A binder for this PemK/MazF family toxin, from a type II toxin-antitoxin system of Cyanobacteriota, must recognize a largely helical surface rich in charged and polar side chains. Such groups are well solvated, so covering them pays only if the binder compensates for the water they lose.

The target sequence is: MTLDKGDIVLVRFPFSDLSQTKLRPALVLAVSKTIDEITLCFISSQNTKSLTYDEFVISISDSEFAQTGLKTDSKVRVTRIITLERKLILRRIGKLGKKQMQTLNETLVTAFNLD

The starting binder, a nanobody, is: AVQLQASGGGFVQPGGSLRLSCAASGFTVRLRVMGWFRQAPGKEREFVSAITGFDGTTYYADSVKGRFTISRDNSKNTVYLQMNSLRAEDTATYYCARRGIPRGTDYKDESGYDVWGQGTQVTVSS

Structure prediction before any mutation:
């Protein structure tokens, strides 16, 4: 499968608890064309009403929600970044819509002080 | 400092035209959602138009579609609102704003904007 920024995927994320890994939804931020690596950030269904400067929400009430493949209100923290080999991504479950992509980009601009 | 300076308001007869300008400093207009809102005396502030960062997709309130055009000039870091076929009900103070920390995709929600200009008065009367 071909992946692009804005795709939502399932991955195994190691936790500090090392005793298990879980399938977690993640948002694709960048795709390396030369070393077959994908840069991702976490998506969480917890504390979606309490956001910090580096987070945005994907709401069930959002008109673009259905195409994300998510099941509930979720938030994305764009500073919680991991780069993985592409083979560790299990599947794509959806993607951000156009308005959600604008929100992601604005959050990145703020989080990384790009203006 | 992050600032917005709206200008270009004035008096105009029904059917006339005006162009508002919103000069930005301290941030890059091309990377942000920018909006125009207006407030008539005794009314709540209402959404007029927005332009997204990057590809510049535009949105309009139904009451202004076909008459108003939002645009931007990235080299001048400035947003514009071209207002044609003006009507008495367009009389208001017009505010430009920058969207702050995003909480969804509703560009009409003024609570999502964190930087506001002081406004410029548009008066449409015969």
């Amino acid at each position: 499968m071909t992946l692009d920024k804005g795709d939502i995927v399932l991955v195994r994320f190691p936790f500090s608890d090392l005793s298990q890994t879980k399938l977690r939804p993640a948002l694709v931020l960048a795709v390396s064309k030369t070393i077959d690596e994908i840069t991702l950030c976490f998506i969480s269904s917890q504390n979606t009403k309490s956001l910090t400067y580096d987070e945005f929400v994907i709401s069930i009430s959002d008109s673009e929600f259905a195409q994300t493949g998510l099941k509930t209100d979720s938030k994305v923290r764009v500073t919680r970044i991991i780069t993985l080999e592409r083979k560790l991504i299990l599947r794509r479950i959806g993607k951000l819509g156009k308005k959600q992509m604008q929100t992601l980009n604005e959050t990145l601009v703020t989080a990384f002080n790009l203006d | 400092a992050v600032q917005l300076q709206a200008s270009g308001g004035g008096f105009v007869q029904p059917g006339g035209s005006l162009r508002l300008s919103c000069a930005a400093s301290g941030f890059t207009v091309r990377l942000r959602v920018m909006g125009w809102f207006r407030q008539a005396p005794g009314k709540e502030r209402e959404f007029v138009s927005a332009i997204t960062g990057f590809d510049g997709t535009t949105y309009y309130a139904d009451s202004v579609k076909g008459r108003f055009t939002i645009s931007r000039d990235n080299s001048k870091n400035t947003v514009y609102l071209q207002m044609n076929s003006l009507r008495a009900e367009d009389t208001a103070t017009y505010y430009c704003a920058r969207r702050g920390i995003p909480r969804g995709t509703d560009y009409k929600d003024e609570s999502g904007y964190d930087v506001w200009g002081q406004g410029t008065q548009v008066t449409v009367s015969s």

Numbering is sequential along each chain and follows no antibody scheme. All structures and outcomes here are computational predictions of the interface, not measurements. Each variant carries binder substitutions made in the parent sequence, the best design so far, and is compared with it.

## Positions 103 and 107

R103→K + Y107→I alters CDR3, where R103 has no stable partner and Y107 rests against target K99. The predicted outcome is a loss of affinity. Neither new residue engages the target steadily, and backbone hydrogen bonds to target Q102 and T103 disappear. Removing the ring beside the lysine is a plausible cause.

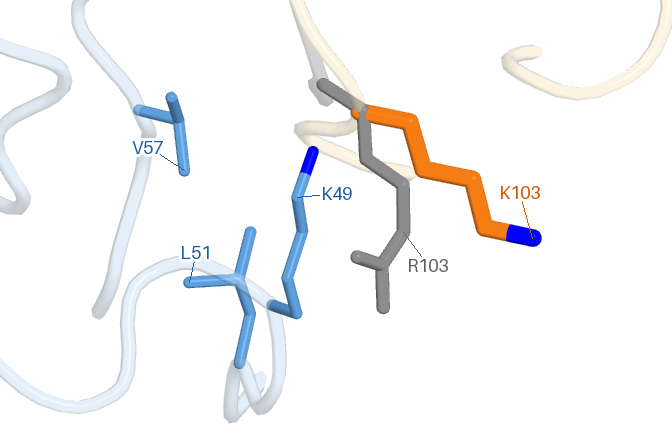
R103→K near target K49, L51 and V57, with the old side chain gray, the new one orange and target residues blue. These views use one predicted model apiece and draw its polar contacts as dashes; the description keeps to bonds found in a majority of the models.

## Positions 99 and 101

In CDR3, R99 hydrogen-bonds to target T103 and pairs with E106, while I101 grazes target T52 and E55. Given R99→K + I101→K, binding is expected to diminish. The lysine at 99 scarcely reaches E106, and that at 101 finds no partner. Positive charge alone apparently cannot replace arginine's reach and hydrogen bonding.

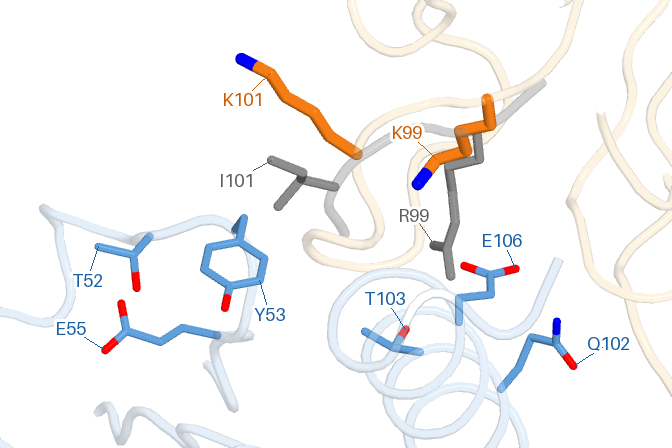
R99→K + I101→K with target T52, Y53, E55, Q102, T103 and E106.

## Positions 32 and 103

R32 in CDR1 hydrogen-bonds to target T110 and forms a salt bridge with D115, whereas binder R103 is unengaged. R32→Y + R103→Y loosens the modelled hold on the target. Y32 offers only a hydrogen bond to D115, Y103 remains free, and binder D55 loses its bridge to target K98. The lost ion pairs may go uncompensated.

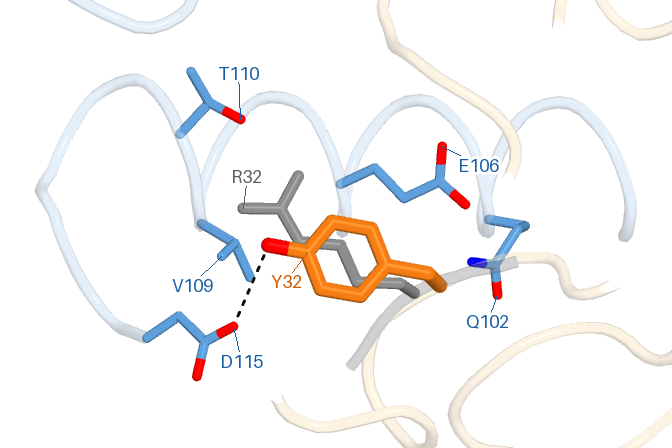
R32→Y beside target E106, V109, T110 and D115.

## Positions 52 and 55

In CDR2, T52 lies against target Q102 and D55 pairs with target K98. T52→I + D55→K is predicted to weaken the interaction greatly. I52 still meets Q102, but K55 has no lasting contact, and neighbouring contacts with target K98, Q102 and N105 are lost. Repulsion between the lysines probably unsettles the loop.

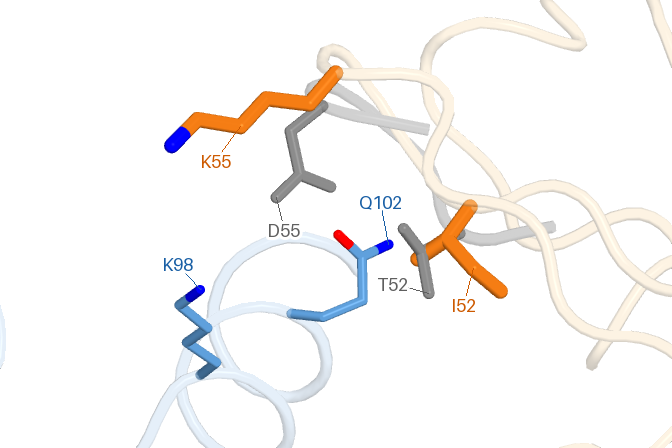
T52→I + D55→K with target K98 and Q102.

## Positions 31 and 33

In CDR1, L31 covers target V109 and D115, while V33 sits against target Q102 and E106, its backbone hydrogen-bonded to the latter. Incorporating L31→N + V33→R sharply reduces predicted affinity. The binder cannot be placed reliably, so no contacts are available to explain the result.

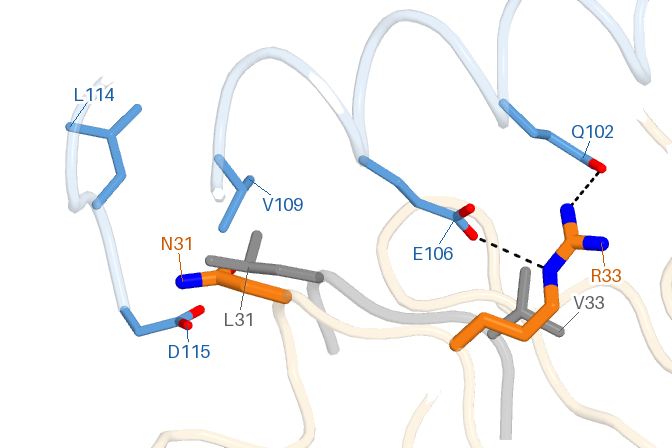
L31→N + V33→R with target Q102, E106, V109 and D115.

## Arginine at 31 and 33

L31→R + V33→R replaces the same nonpolar contacts with charged side chains. The computed result is a large loss of affinity. R31 still touches target V109 and bonds to the L114 backbone, while R33 bonds to target Q102 and pairs with E106. However, binder T28, R32 and G53 lose their hydrogen bonds, suggesting that the long side chains fit only by displacing their neighbours.

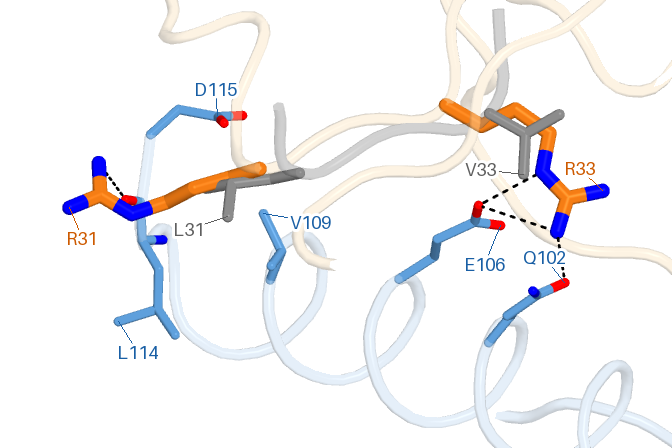
L31→R + V33→R with target Q102, E106, V109 and L114.

## Positions 54 and 59

In CDR2, F54 leans on target N105 and Y59 on target K99. With F54→T + Y59→R, poorer binding is expected. T54 makes a backbone hydrogen bond to target Q102, R59 only brushes K99, and binder Y107 leaves that lysine. Binder R103 gains contacts with target T103, T107 and T110, but these seemingly fail to repay the lost aromatic packing.

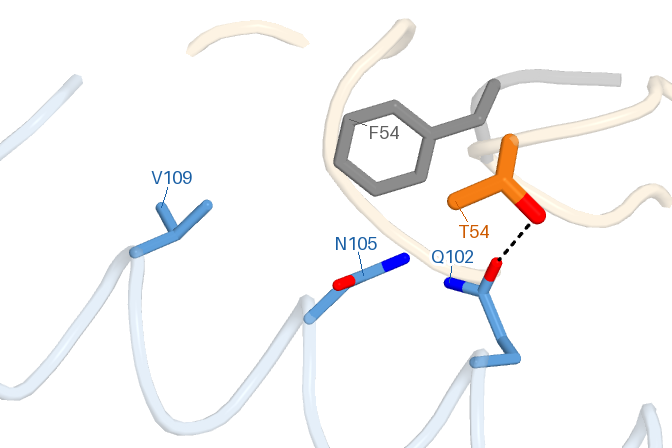
F54→T near target Q102, N105 and V109.

## Positions 55 and 107

Binder D55 and Y107 engage the adjacent target lysines K98 and K99. D55→G + Y107→A leaves the predicted hold far looser. Neither small residue keeps a steady contact, and binder Y59 also parts from K99. Releasing both lysines together is the likely cost, although the substitutions cannot be weighed separately.

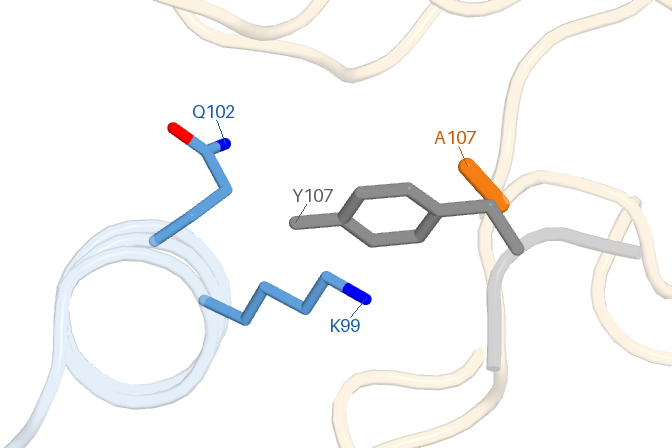
Y107→A beside target K99 and Q102.

## Positions 31 and 52

L31→G + T52→N changes the leucine lying over target V109 and D115 and the threonine beside target Q102. It greatly weakens the modelled interaction. No dependable arrangement of the complex emerges, so the structural cause remains open.

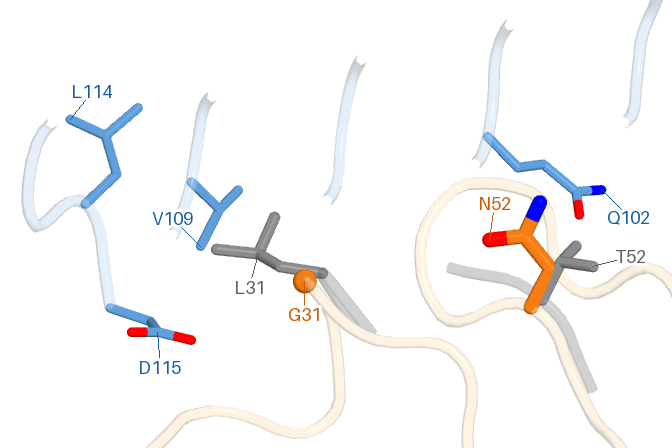
L31→G + T52→N with target Q102, V109, L114 and D115.

## Positions 54 and 110

Binder F54 contacts target N105, whereas E110 in CDR3 has no regular partner. Introducing F54→Y + E110→A is expected to reduce affinity. Y54 preserves the N105 contact, A110 stays free, and binder G104 loses its backbone bond to target T103. The local contacts offer no clear explanation.

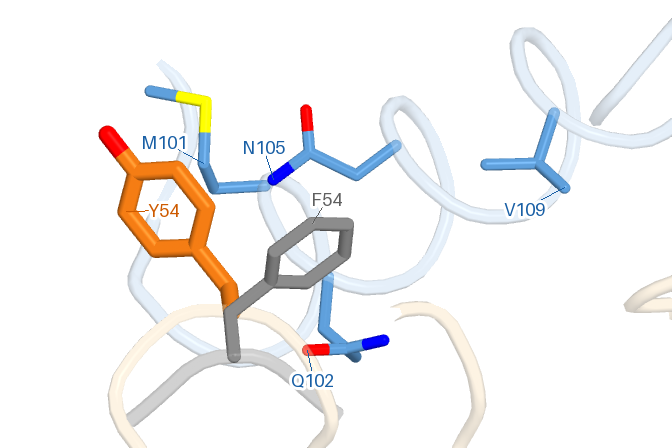
F54→Y among target M101, Q102, N105 and V109.

## Glycine at 55, leucine at 107

D55→G + Y107→L again replaces partners of target K98 and K99. The prediction is a large drop in affinity. Neither new residue holds a contact, and binder G53 and T57 lose hydrogen bonds to target Q102 and K98. Leucine, like isoleucine and alanine, seems a poor stand-in for a flat ring, and the missing carboxylate probably adds to the loss.

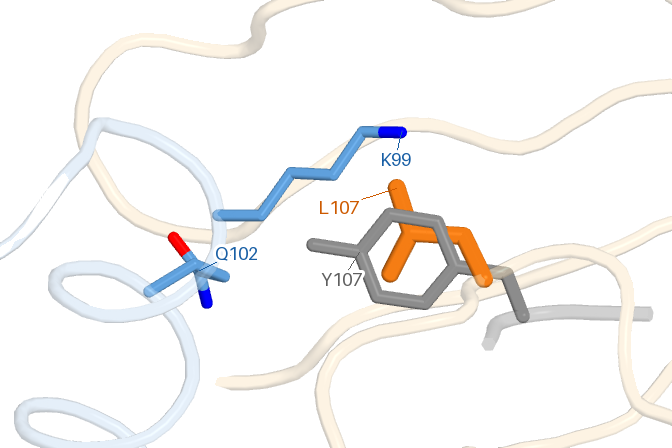
Y107→L beside target K99 and Q102.

## Positions 52 and 59

Binder T52 adjoins target Q102, and binder Y59 adjoins target K99. Given T52→H + Y59→W, binding is predicted to be much diminished. The binder's placement becomes uncertain. Both side chains grow, so crowding is possible, but there are no reliable contacts to confirm it.

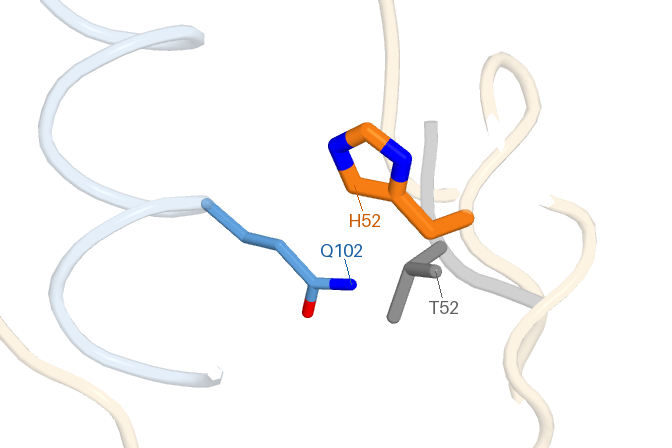
T52→H next to target Q102.

## Positions 31 and 32

The parent sequence is still the starting one, with L31 on target V109 and D115, and R32 bonded to target T110 and D115. L31→F + R32→W tightens the computed hold, and both substitutions are carried forward.

F31 retains the leucine's contacts and adds a backbone hydrogen bond to target Q102. W32 exchanges the arginine's polar bonds for packing against target E106 and V109, while binder T28 gains a hydrogen bond to D115 and binder V33 no longer packs against E106. The rings plausibly bury the area around V109 well enough to offset the lost salt bridge; the earlier Y32 makes no such packing contact. Neither substitution can be credited alone.

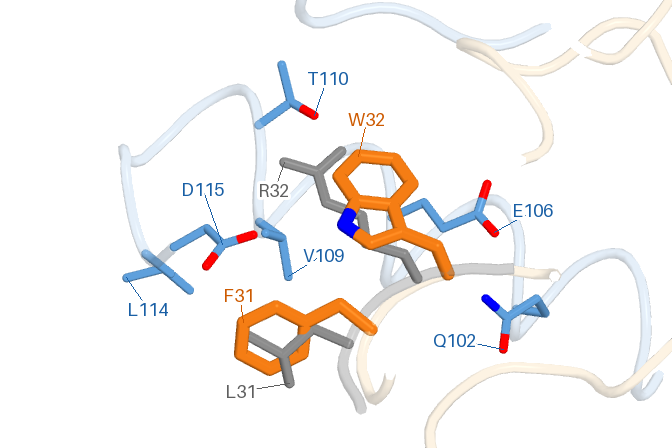
L31→F + R32→W with target Q102, E106, V109, T110 and D115.

## Positions 28 and 107

T28 in CDR1 now hydrogen-bonds to target D115 through both backbone and side chain, and binder Y107 still rests on target K99. T28→K + Y107→F strengthens the predicted interaction, and this variant becomes the parent sequence.

K28 keeps the backbone bond and forms a salt bridge with D115, restoring the positive partner that R32 supplies in the starting design. F107 stays against K99, so that contact appears not to need the hydroxyl. Binder R103 also settles against target L51, bonds to its backbone, and makes a main-chain hydrogen bond with target V57. The gain may arise in either loop, or in both.

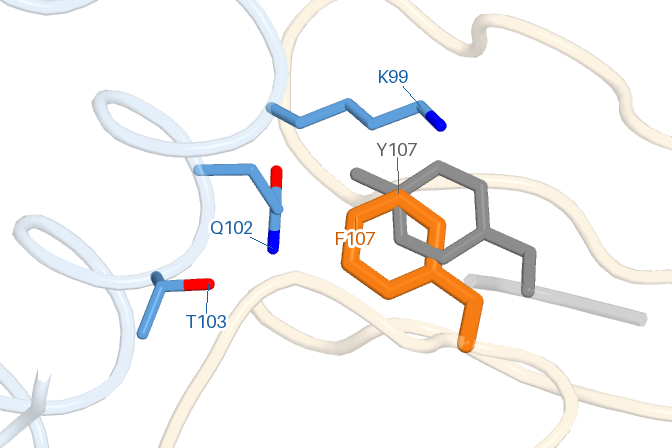
Y107→F near target K99, Q102 and T103.

## Positions 31 and 103

Binder F31 contacts target Q102, V109 and D115, and binder R103 now engages target L51 and V57. Incorporating F31→Y + R103→I lowers predicted affinity, so the parent sequence stands. Y31 reproduces the phenylalanine's contacts, but I103 merely skims V57, and binder K28 loses its salt bridge. Loss of the arginine's contacts is a likely contributor, though an effect of the added hydroxyl cannot be excluded.

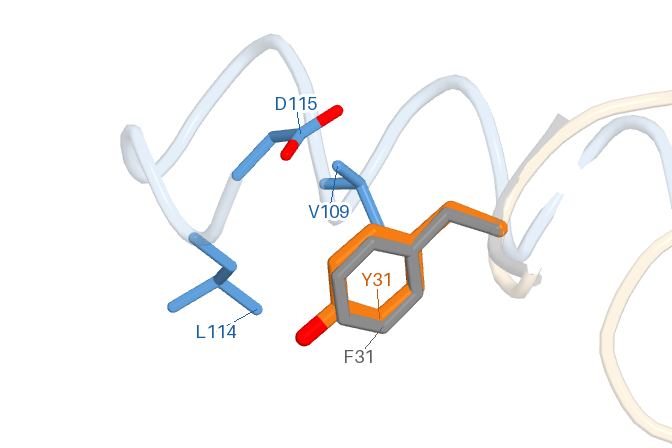
F31→Y beside target V109, L114 and D115.

## The resulting interface

The best design carries T28→K + L31→F + R32→W + Y107→F. It has a confidently modelled interface and is predicted to bind far better than the starting nanobody.

Its sequence is: AVQLQASGGGFVQPGGSLRLSCAASGFKVRFWVMGWFRQAPGKEREFVSAITGFDGTTYYADSVKGRFTISRDNSKNTVYLQMNSLRAEDTATYYCARRGIPRGTDFKDESGYDVWGQGTQVTVSS

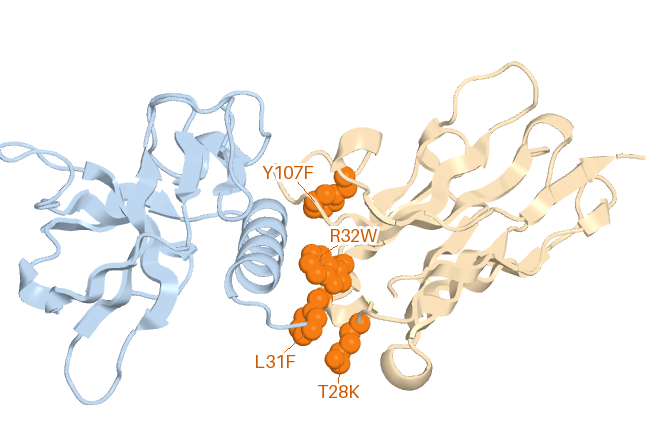
The final complex, with the target pale blue, the binder pale orange and side chains that differ from the start as orange spheres.

The predictions favor a binder that combines packing along the target helix with complementary charges. In CDR1, they favor aromatic F31 and W32 together over target V109, a compact V33 against target Q102, and a cation at 28 for target D115, to which W32 also hydrogen-bonds in the final model. In CDR2, they favor a small T52, an acidic D55 facing target K98, and the rings of F54 and Y59 on target N105 and K99. In CDR3, they favor arginine at 99 for target T103 and E106, arginine at 103 for target L51 and V57, and an aromatic ring at 107 against target K99.

Because every variant pairs substitutions, these preferences for single positions are inferences. The largest predicted losses accompany removing or reversing the charge at binder position 55, replacing binder T52, placing arginine at 33, or putting glycine, asparagine or arginine at 31. The predictions also disfavor adding polar contacts at the expense of the hydrogen bonds and aromatic packing around them.